Nanobody replacements against a DUF86 domain-containing protein

The target is a DUF86 domain-containing protein from Gammaproteobacteria: MNYQAYSTALLEQVNLHSRQLDMLGNKSSPLNQVEKTAIERSLQIIVEAAIGCSKQLARKLNLIDRTDAYQNIEQAASECGVDQDWLPQLKGAVGMRNAIVHDYLNLNWQLIEDVLKTHKYRIVARFVRLVCTKLVEPKIETWE

The starting binder is a nanobody, numbered sequentially along its chain: EVQLVESGGGLVQAGGSLRLSCVASGIDHDILLMAWYRQPPGNERDWVATIGLNGTKYADSVKGRFTVSRDNAKNTLYLQMNSLEPEDTATYYCWDELLRIWGQGTLVTVSS

The two are predicted to dock like this:
């Protein structure tokens, strides 16, 4: 796997969708259905990026690929030295993505609005950057 | 969109010191894996130093004289340059390894 090309492309997508969420979260007018669908898709993409890069890190480090999306994130967080305070938010992000993908008829849009108001997607984007850094940087023995 | 802007270059006497800054602007950009390069007049761009999660690394020509550091609260990468020599004269660029973007550069001139 070319981890540099993968990470650059993944971060371009995460950054694009984070900016879209910033714009839509700052709107003064009510959100219409097209905008709500765009928000749901952007949130899904950012969380799926976190799941995907966590699986790639497990592969790079010859770790067990977990079958559970959050378990892969938790393993990657441990490898990157992520603050334990992030873990509940990352777990909540996976839960939200699961609701968007699997339970769209019962999706609680009040929860999505809370994610926008509190900018919870930003910590997921920061997590993706940390994992991608670990994918790309040289091995520890090359540092001074 | 993330942009990198270098500053702190100028004219300095041999033996002197300068501190270069590279400010990263854009959505919540952390300084995680970044580098300094320099381009002497009429020459190619040469690697100077890298900072990552695991530490720093330096080109042999600058070891002991240059120090790379970061302040993520300010989204700023620094290069402290001490014991400057005329051979350090160059345009200095910061580079984000993950995003593969360059800054615009800042000129450092070291007079003898």
């Amino acid at each position: 796997m070319n981890y540099q090309a993968y990470s650059t492309a993944l971060l371009e997508q995460v950054n694009l969708h984070s900016r879209q969420l910033d714009m839509l979260g700052n709107k003064s007018s009510p959100l219409n259905q097209v905008e709500k669908t765009a928000i749901e898709r952007s949130l899904q993409i950012i969380v799926e990026a976190a799941i995907g890069c966590s699986k790639q890190l497990a592969r790079k480090l010859n770790l067990i690929d977990r079958t559970d999306a959050y378990q892969n994130i938790e393993q990657a967080a441990s490898e990157c030295g992520v603050d334990q305070d992030w873990l509940p938010q990352l777990k909540g992000a996976v839960g939200m993505r699961n609701a968007i993908v699997h339970d769209y008829l019962n999706l609680n849009w009040q929860l999505i609005e809370d994610v926008l108001k509190t900018h919870k997607y930003r910590i997921v984007a920061r997590f993706v950057r940390l994992v991608c850094t670990k994918l790309v940087e040289p091995k520890i023995e090359t540092w001074e | 969109e993330v942009q990198l802007v270098e500053s702190g270059g100028g004219l300095v006497q041999a033996g002197g010191s300068l501190r270069l800054s590279c400010v990263a602007s854009g959505i919540d950009h952390d300084i995680l894996l970044m580098a300094w390069y320099r381009q002497p007049p009429g020459n190619e761009r040469d690697w100077v130093a890298t900072i990552g999660l695991n530490g720093t690394k330096y080109a042999d020509s600058v070891k002991g004289r240059f120090t790379v550091s970061r302040d993520n609260a300010k989204n700023t990468l620094y290069l402290q340059m001490n014991s400057l020599e005329p051979e350090d004269t160059a345009t200095y660029y910061c580079w984000d390894e993950l995003l593969r973007i360059w800054g615009q550069g800042t000129l450092v001139t070291v007079s003898s």

All structures and binding effects described here are predicted by computation, and none has been measured.

1. What happens when the binder's Leu98, in CDR3, is changed to Thr? Predicted affinity is about the same. Leucine lies against the target's Leu11, Cys132, Thr133 and Val136. The smaller threonine keeps the Cys132 contact and hydrogen bonds to Thr133, while a backbone hydrogen bond shifts from target Thr8 to Gln4. New CDR1 contacts with target Arg129 and Thr133 may help offset the lost packing. The starting design remains the incumbent, the best design so far.

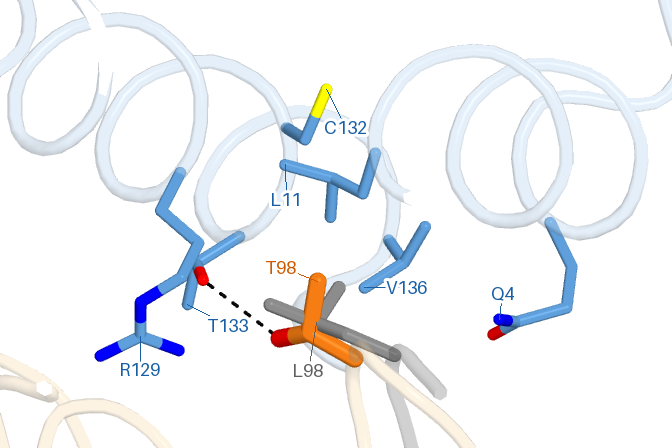
Leu98 to Thr, with the old side chain in gray, the new one in orange, and target residues including Leu11, Cys132 and Thr133 in blue. These views use one predicted model apiece and draw its polar contacts as dashes; the text follows the consensus of the predictions, so the two can differ.

2. How does the binder fare with Asp30 to Tyr in CDR1 and Leu98 to Gln in CDR3? The predicted effect is strongly negative. The variant has no reliable modelled pose, so its new contacts are unknown. It gives up the charge that paired Asp30 with the target's Arg126 and puts a polar amide where leucine met a largely nonpolar patch. Either replacement could be responsible, and neither is kept.

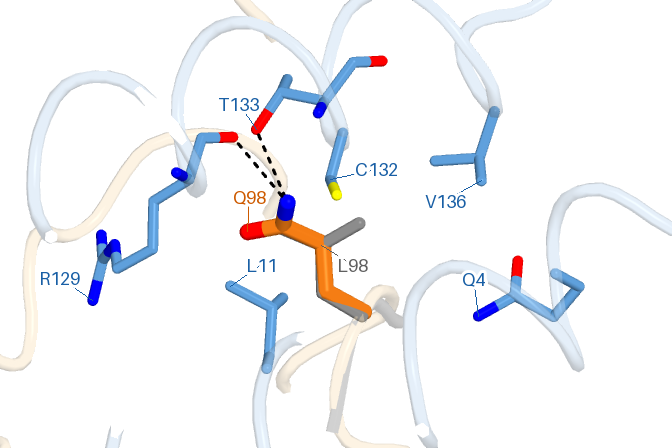
Leu98 to Gln, shown with the target's Leu11, Cys132, Thr133 and Val136.

3. What follows from changing the binder's Leu33 to Arg in CDR1 together with Leu98 to Tyr? The pair is predicted to destabilize the complex greatly, and the incumbent stays. Leu33 rests against the target's Val136, Glu137 and Trp143, but the variant cannot be placed with confidence. A long charged side chain at 33 or a bulky ring at 98 may fit poorly where leucine sat, though their effects cannot be separated.

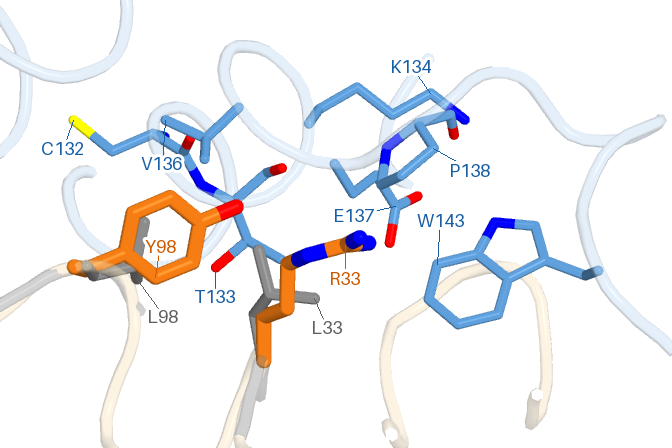
Leu98 to Tyr and Leu33 to Arg, laid onto the earlier design's pose, with the target's Cys132, Thr133, Val136, Glu137 and Trp143.

4. Does Thr56 to Tyr, in the binder's CDR2, alter predicted affinity? It makes no appreciable difference, so the replacement is not adopted. Both residues form a backbone-to-backbone hydrogen bond with the target's Glu144, an interaction that needs no particular side chain. Tyrosine also leans against Glu144, and binder Tyr58 gains a backbone hydrogen bond to it, but these additions bring no evident benefit.

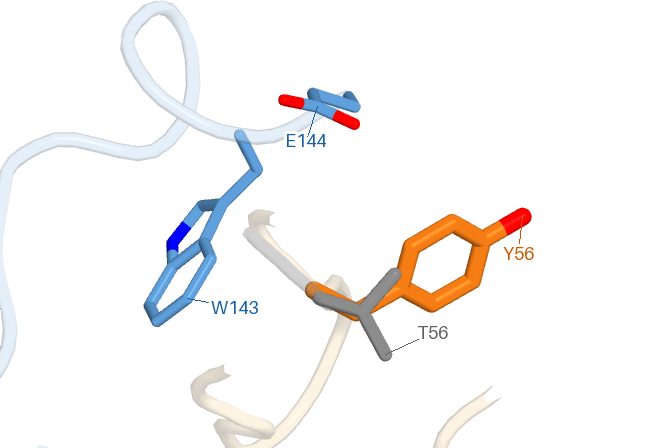
Thr56 to Tyr beside the target's Trp143 and Glu144.

5. What is the effect of two CDR2 replacements, Ile51 to Trp and Tyr58 to Asn? Predicted affinity is lower, and both are dropped. Binder Ile51 only grazes the target's Trp143, and tryptophan finds no lasting contact there. Position 58 stays at the fringe of target Glu144 with either side chain. These marginal contacts do not explain the loss.

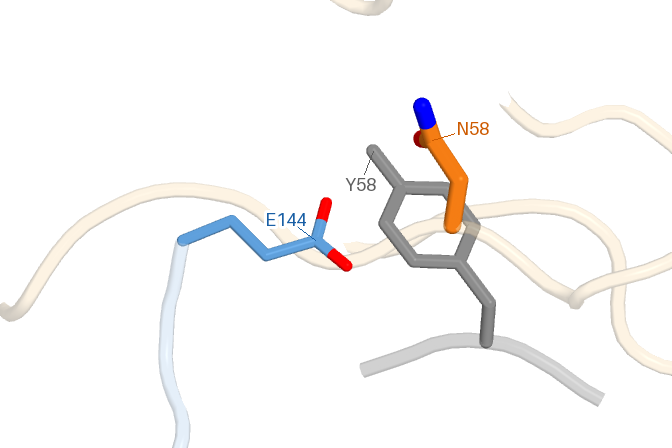
Tyr58 to Asn, shown with the target's Glu144.

6. How does the complex respond to Leu32 to Tyr in the binder's CDR1? The predicted effect is positive, and this variant becomes the incumbent. Leucine sits against the target's Arg129, Leu130 and Thr133. Tyrosine still covers the latter two and makes a backbone hydrogen bond to Arg129. That arginine also gains a salt bridge with binder Asp96, packing with His29 and a backbone hydrogen bond with Asp30, while losing one with Asp28. The benefit may come from this rearrangement more than from the ring itself.

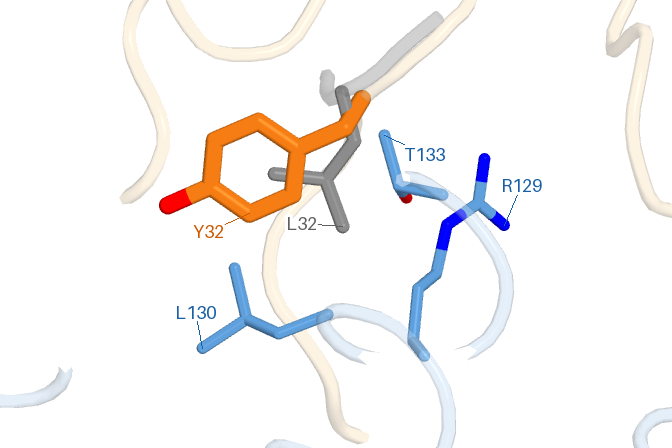
Leu32 to Tyr among the target's Arg129, Leu130 and Thr133.

7. With Tyr32 in place, what do Leu98 to Ile and Arg100 to Ile do in CDR3? They make predicted affinity much lower, and the incumbent stands. No dependable pose emerges for the variant. Binder Leu98 is surrounded by the target's Leu11, Arg129, Cys132, Thr133 and Val136, whereas binder Arg100 merely brushes Gln4 and Thr8. Altered branching at 98 or lost charge at 100 could matter, and this variant alone cannot say which.

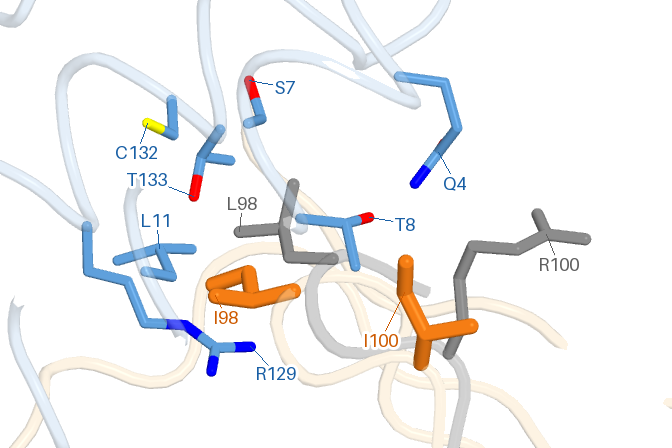
Leu98 to Ile and Arg100 to Ile, laid onto the earlier design's pose, with the target's Gln4, Thr8, Leu11, Cys132 and Thr133.

8. What comes of changing the binder's Leu33 to Glu? This is predicted to destabilize the complex severely and is not kept. Leucine contacts the target's Val136 and Glu137, while the glutamate variant settles into no trustworthy pose. A carboxylate here would plausibly lose nonpolar packing against the valine and be repelled by the target's own glutamate.

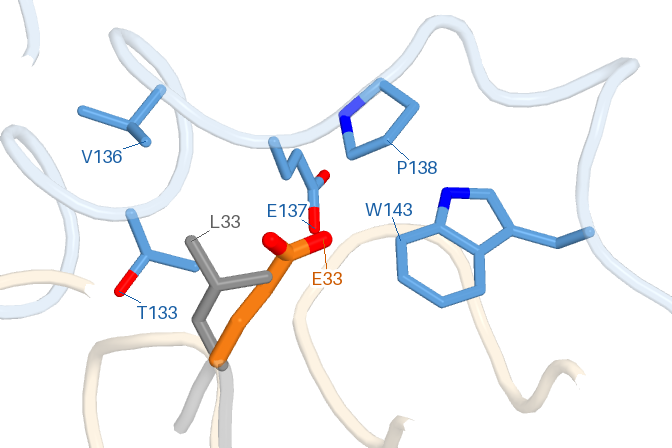
Leu33 to Glu, laid onto the earlier design's pose, near the target's Val136, Glu137 and Trp143.

9. How does Leu53 to Ile in CDR2 work alongside Leu98 to Ile in CDR3? Predicted affinity is higher, and both replacements join Tyr32 in the incumbent. Binder Ile53 retains the backbone hydrogen bond to target Glu137 and adds packing against Leu130, Thr133 and Lys134. Binder Ile98 keeps most of leucine's target partners, exchanging Arg129 for Ser7. Branching nearer the backbone may suit these helical surfaces, although the pair does not reveal which position matters.

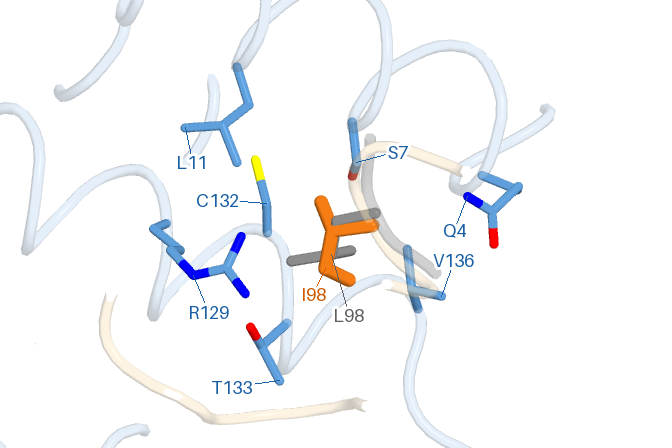
Leu98 to Ile, shown with the target's Ser7, Leu11, Cys132, Thr133 and Val136.

10. What results from Tyr32 to Asp in CDR1 combined with Tyr58 to Ser in CDR2? The predicted effect is large and negative, leaving the incumbent unchanged. Binder Asp32 forms a salt bridge with the target's Arg129 and a hydrogen bond to Thr133, but loses tyrosine's packing against both and against Leu130. Position 58 hardly reaches target Glu144 before or after. The new polar bonds may not repay the cost of taking a charge out of water, though Ser58 could share the blame.

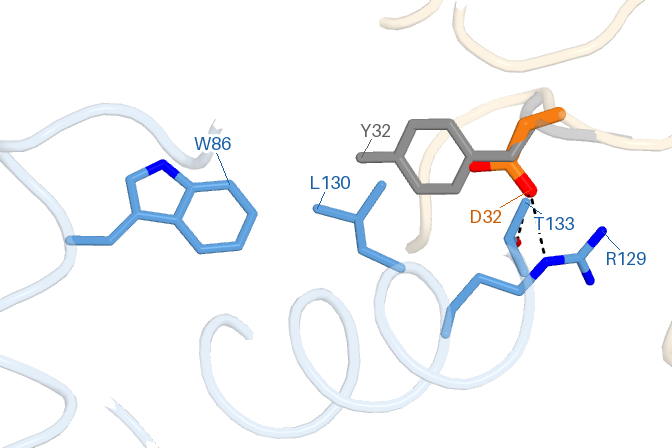
Tyr32 to Asp, with the target's Trp86, Arg129, Leu130 and Thr133.

11. What if the binder's Tyr32 is changed to Pro? Predicted affinity is far lower, so tyrosine stays. Proline touches the same target residues, Arg129, Leu130 and Thr133. However, binder His29 loses its hydrogen bond to Arg129, and binder Ile53 comes away from target Leu130 and Lys134. Proline restricts the backbone and lacks an amide hydrogen, so it may distort CDR1 and disturb neighboring contacts.

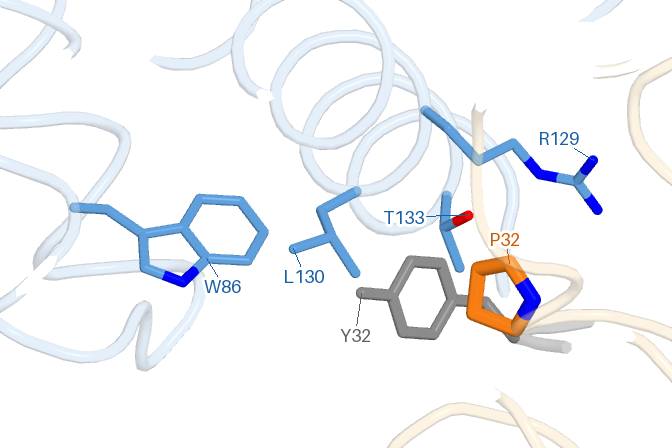
Tyr32 to Pro, with the target's Trp86, Arg129, Leu130 and Thr133.

12. Does returning the binder's Ile53 to Leu matter? The predicted effect is neutral, and Ile53 is retained. Both residues meet the target's Leu130 and Thr133 and make the backbone hydrogen bond to Glu137, with leucine resting on Glu137 instead of Lys134. This points to Ile98 as the likelier source of the gain in variant 9. Because the present sequence differs from variant 7 only at position 100, it also implicates Arg100 to Ile in that loss.

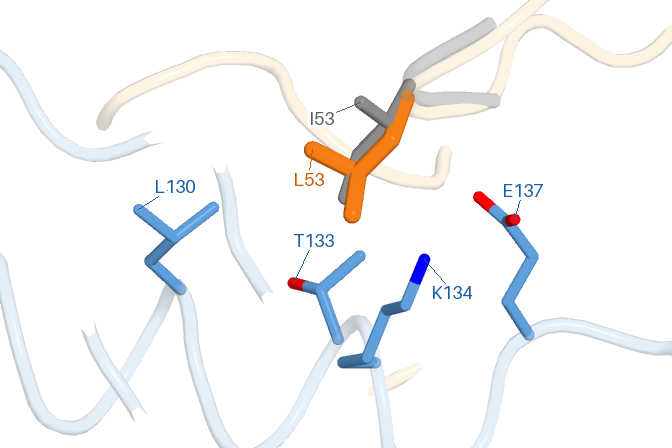
Ile53 to Leu beside the target's Leu130, Thr133, Lys134 and Glu137.

13. And what of returning the binder's Tyr32 to Leu? Predicted affinity is essentially unchanged, and the incumbent keeps tyrosine. Either side chain covers the target's Arg129, Leu130 and Thr133. The advantage of tyrosine in variant 6 does not reappear with Ile53 and Ile98 present, suggesting that it depends on the rest of the binder.

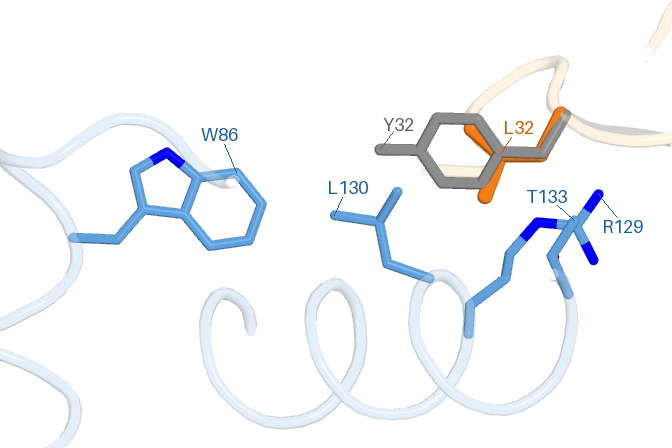
Tyr32 to Leu, with the target's Trp86, Arg129, Leu130 and Thr133.

14. What does Glu97 to Ile do in the binder's CDR3? It is predicted to stabilize the complex and is carried into the incumbent. Local contacts do not explain why, since both residues make just a backbone hydrogen bond to the target's Gln4. Farther away, binder Asp28 leaves its packing against target Arg126 and hydrogen bonds to Ser18, coming near the like-charged Asp22. Binder His29 and Asp30 lose hydrogen bonds to target Arg129. The effect may therefore be indirect, through how the loops sit.

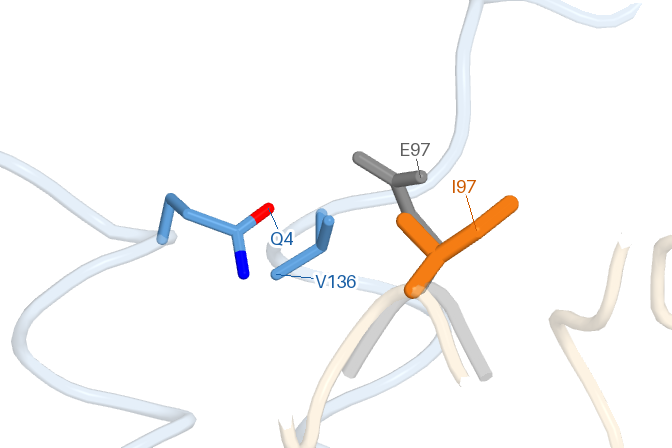
Glu97 to Ile, shown with the target's Gln4 and Val136.

15. How does Leu99 to Lys, also in CDR3, affect the complex? It is predicted to destabilize it sharply and is discarded. Binder Leu99 lies against the target's Leu11, and with lysine no convincing bound arrangement is found. A charged side chain is probably a poor substitute in this leucine-to-leucine contact.

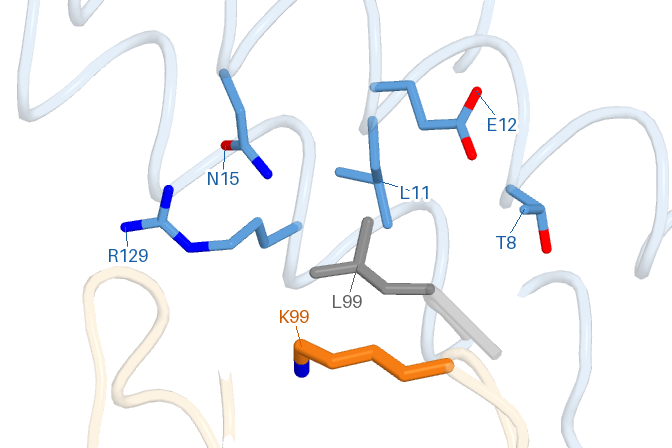
Leu99 to Lys near the target's Thr8, Leu11, Glu12 and Asn15.

16. What happens with His29 to Gln in the binder's CDR1? The predicted effect is negative, so histidine remains. Its ring fits among the target's Leu11, Ala125, Arg126 and Arg129, and it hydrogen bonds to Asn15. Glutamine preserves that bond but loses Leu11 and Arg126, and binder Asp28 and Asp30 also shed some packing. The hydrogen bond alone seems insufficient without the fit of the compact ring.

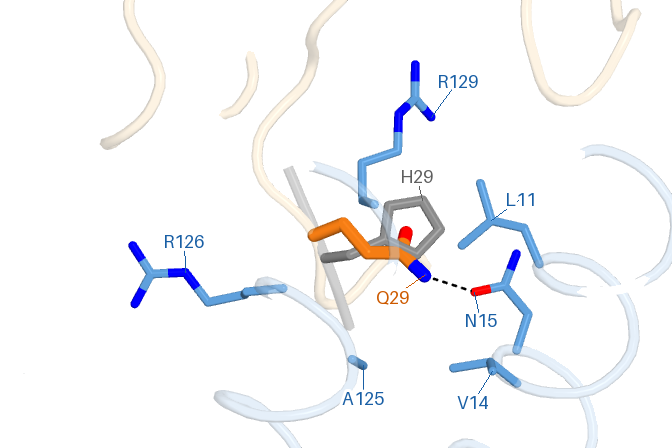
His29 to Gln among the target's Leu11, Asn15, Ala125, Arg126 and Arg129.

17. How do His29 to Tyr and Ile31 to Leu fare together in CDR1? Predicted affinity is lower, and the incumbent holds. Of histidine's target partners, tyrosine keeps only Arg129, and the hydrogen bond to Asn15 disappears. Binder Ile31 scarcely reaches Arg129, while Leu31 has no consistent contact. The larger ring at 29 may fit poorly, but a contribution from Leu31 cannot be excluded.

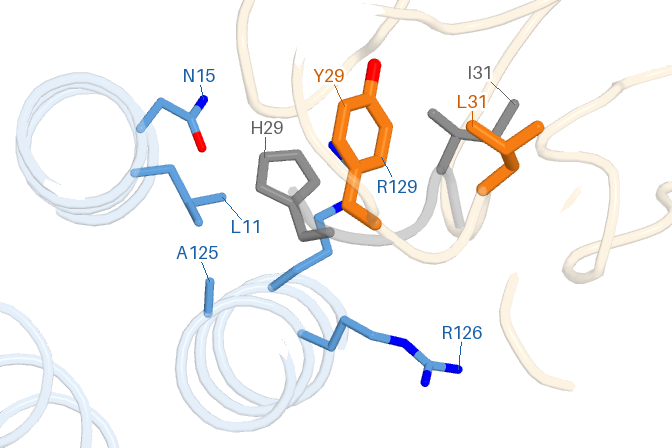
His29 to Tyr and Ile31 to Leu, with the target's Leu11, Asn15, Ala125, Arg126 and Arg129.

The best design overall is variant 14, which carries Leu32 to Tyr, Leu53 to Ile, Glu97 to Ile and Leu98 to Ile. Its predicted affinity is much higher than that of the starting design, and its interface is modelled with confidence.

Its sequence is: EVQLVESGGGLVQAGGSLRLSCVASGIDHDIYLMAWYRQPPGNERDWVATIGINGTKYADSVKGRFTVSRDNAKNTLYLQMNSLEPEDTATYYCWDIILRIWGQGTLVTVSS

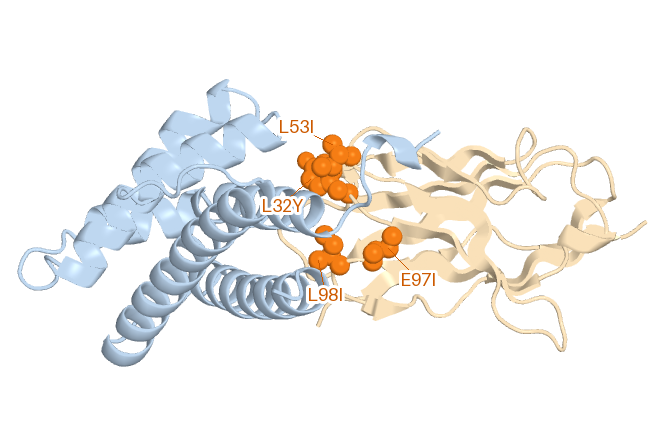
The whole final complex, with the target in pale blue, the binder in pale orange and the side chains that differ from the start as orange spheres.

Against this target, the predictions favor nonpolar packing on the helical surface around Leu11 and from Arg129 to Val136. On the binder, that means isoleucine at 98, leucine at 33 and 99, tyrosine or leucine at 32, and isoleucine or leucine at 53. They favor histidine at 29, which combines packing with a hydrogen bond to target Asn15. Isoleucine at 97 and arginine at 100 are also preferred, although their sparse contacts do not show why. Modelled salt bridges complete the interface, joining binder Asp28, Asp30 and Asp96 to target Arg122, Arg126 and Arg129 respectively, and binder Lys63 to target Glu144, but none is tested on its own.

The predictions argue against glutamate at binder position 33, lysine at 99, proline at 32, glutamine at 29 and isoleucine at 100. Aspartate at 32, arginine at 33, tyrosine at 29 or 30, and glutamine or tyrosine at 98 are also suspect, though seen only in pairs. Overall, they favor preserving close side-chain packing over exchanging it for charge or extra polar bonds.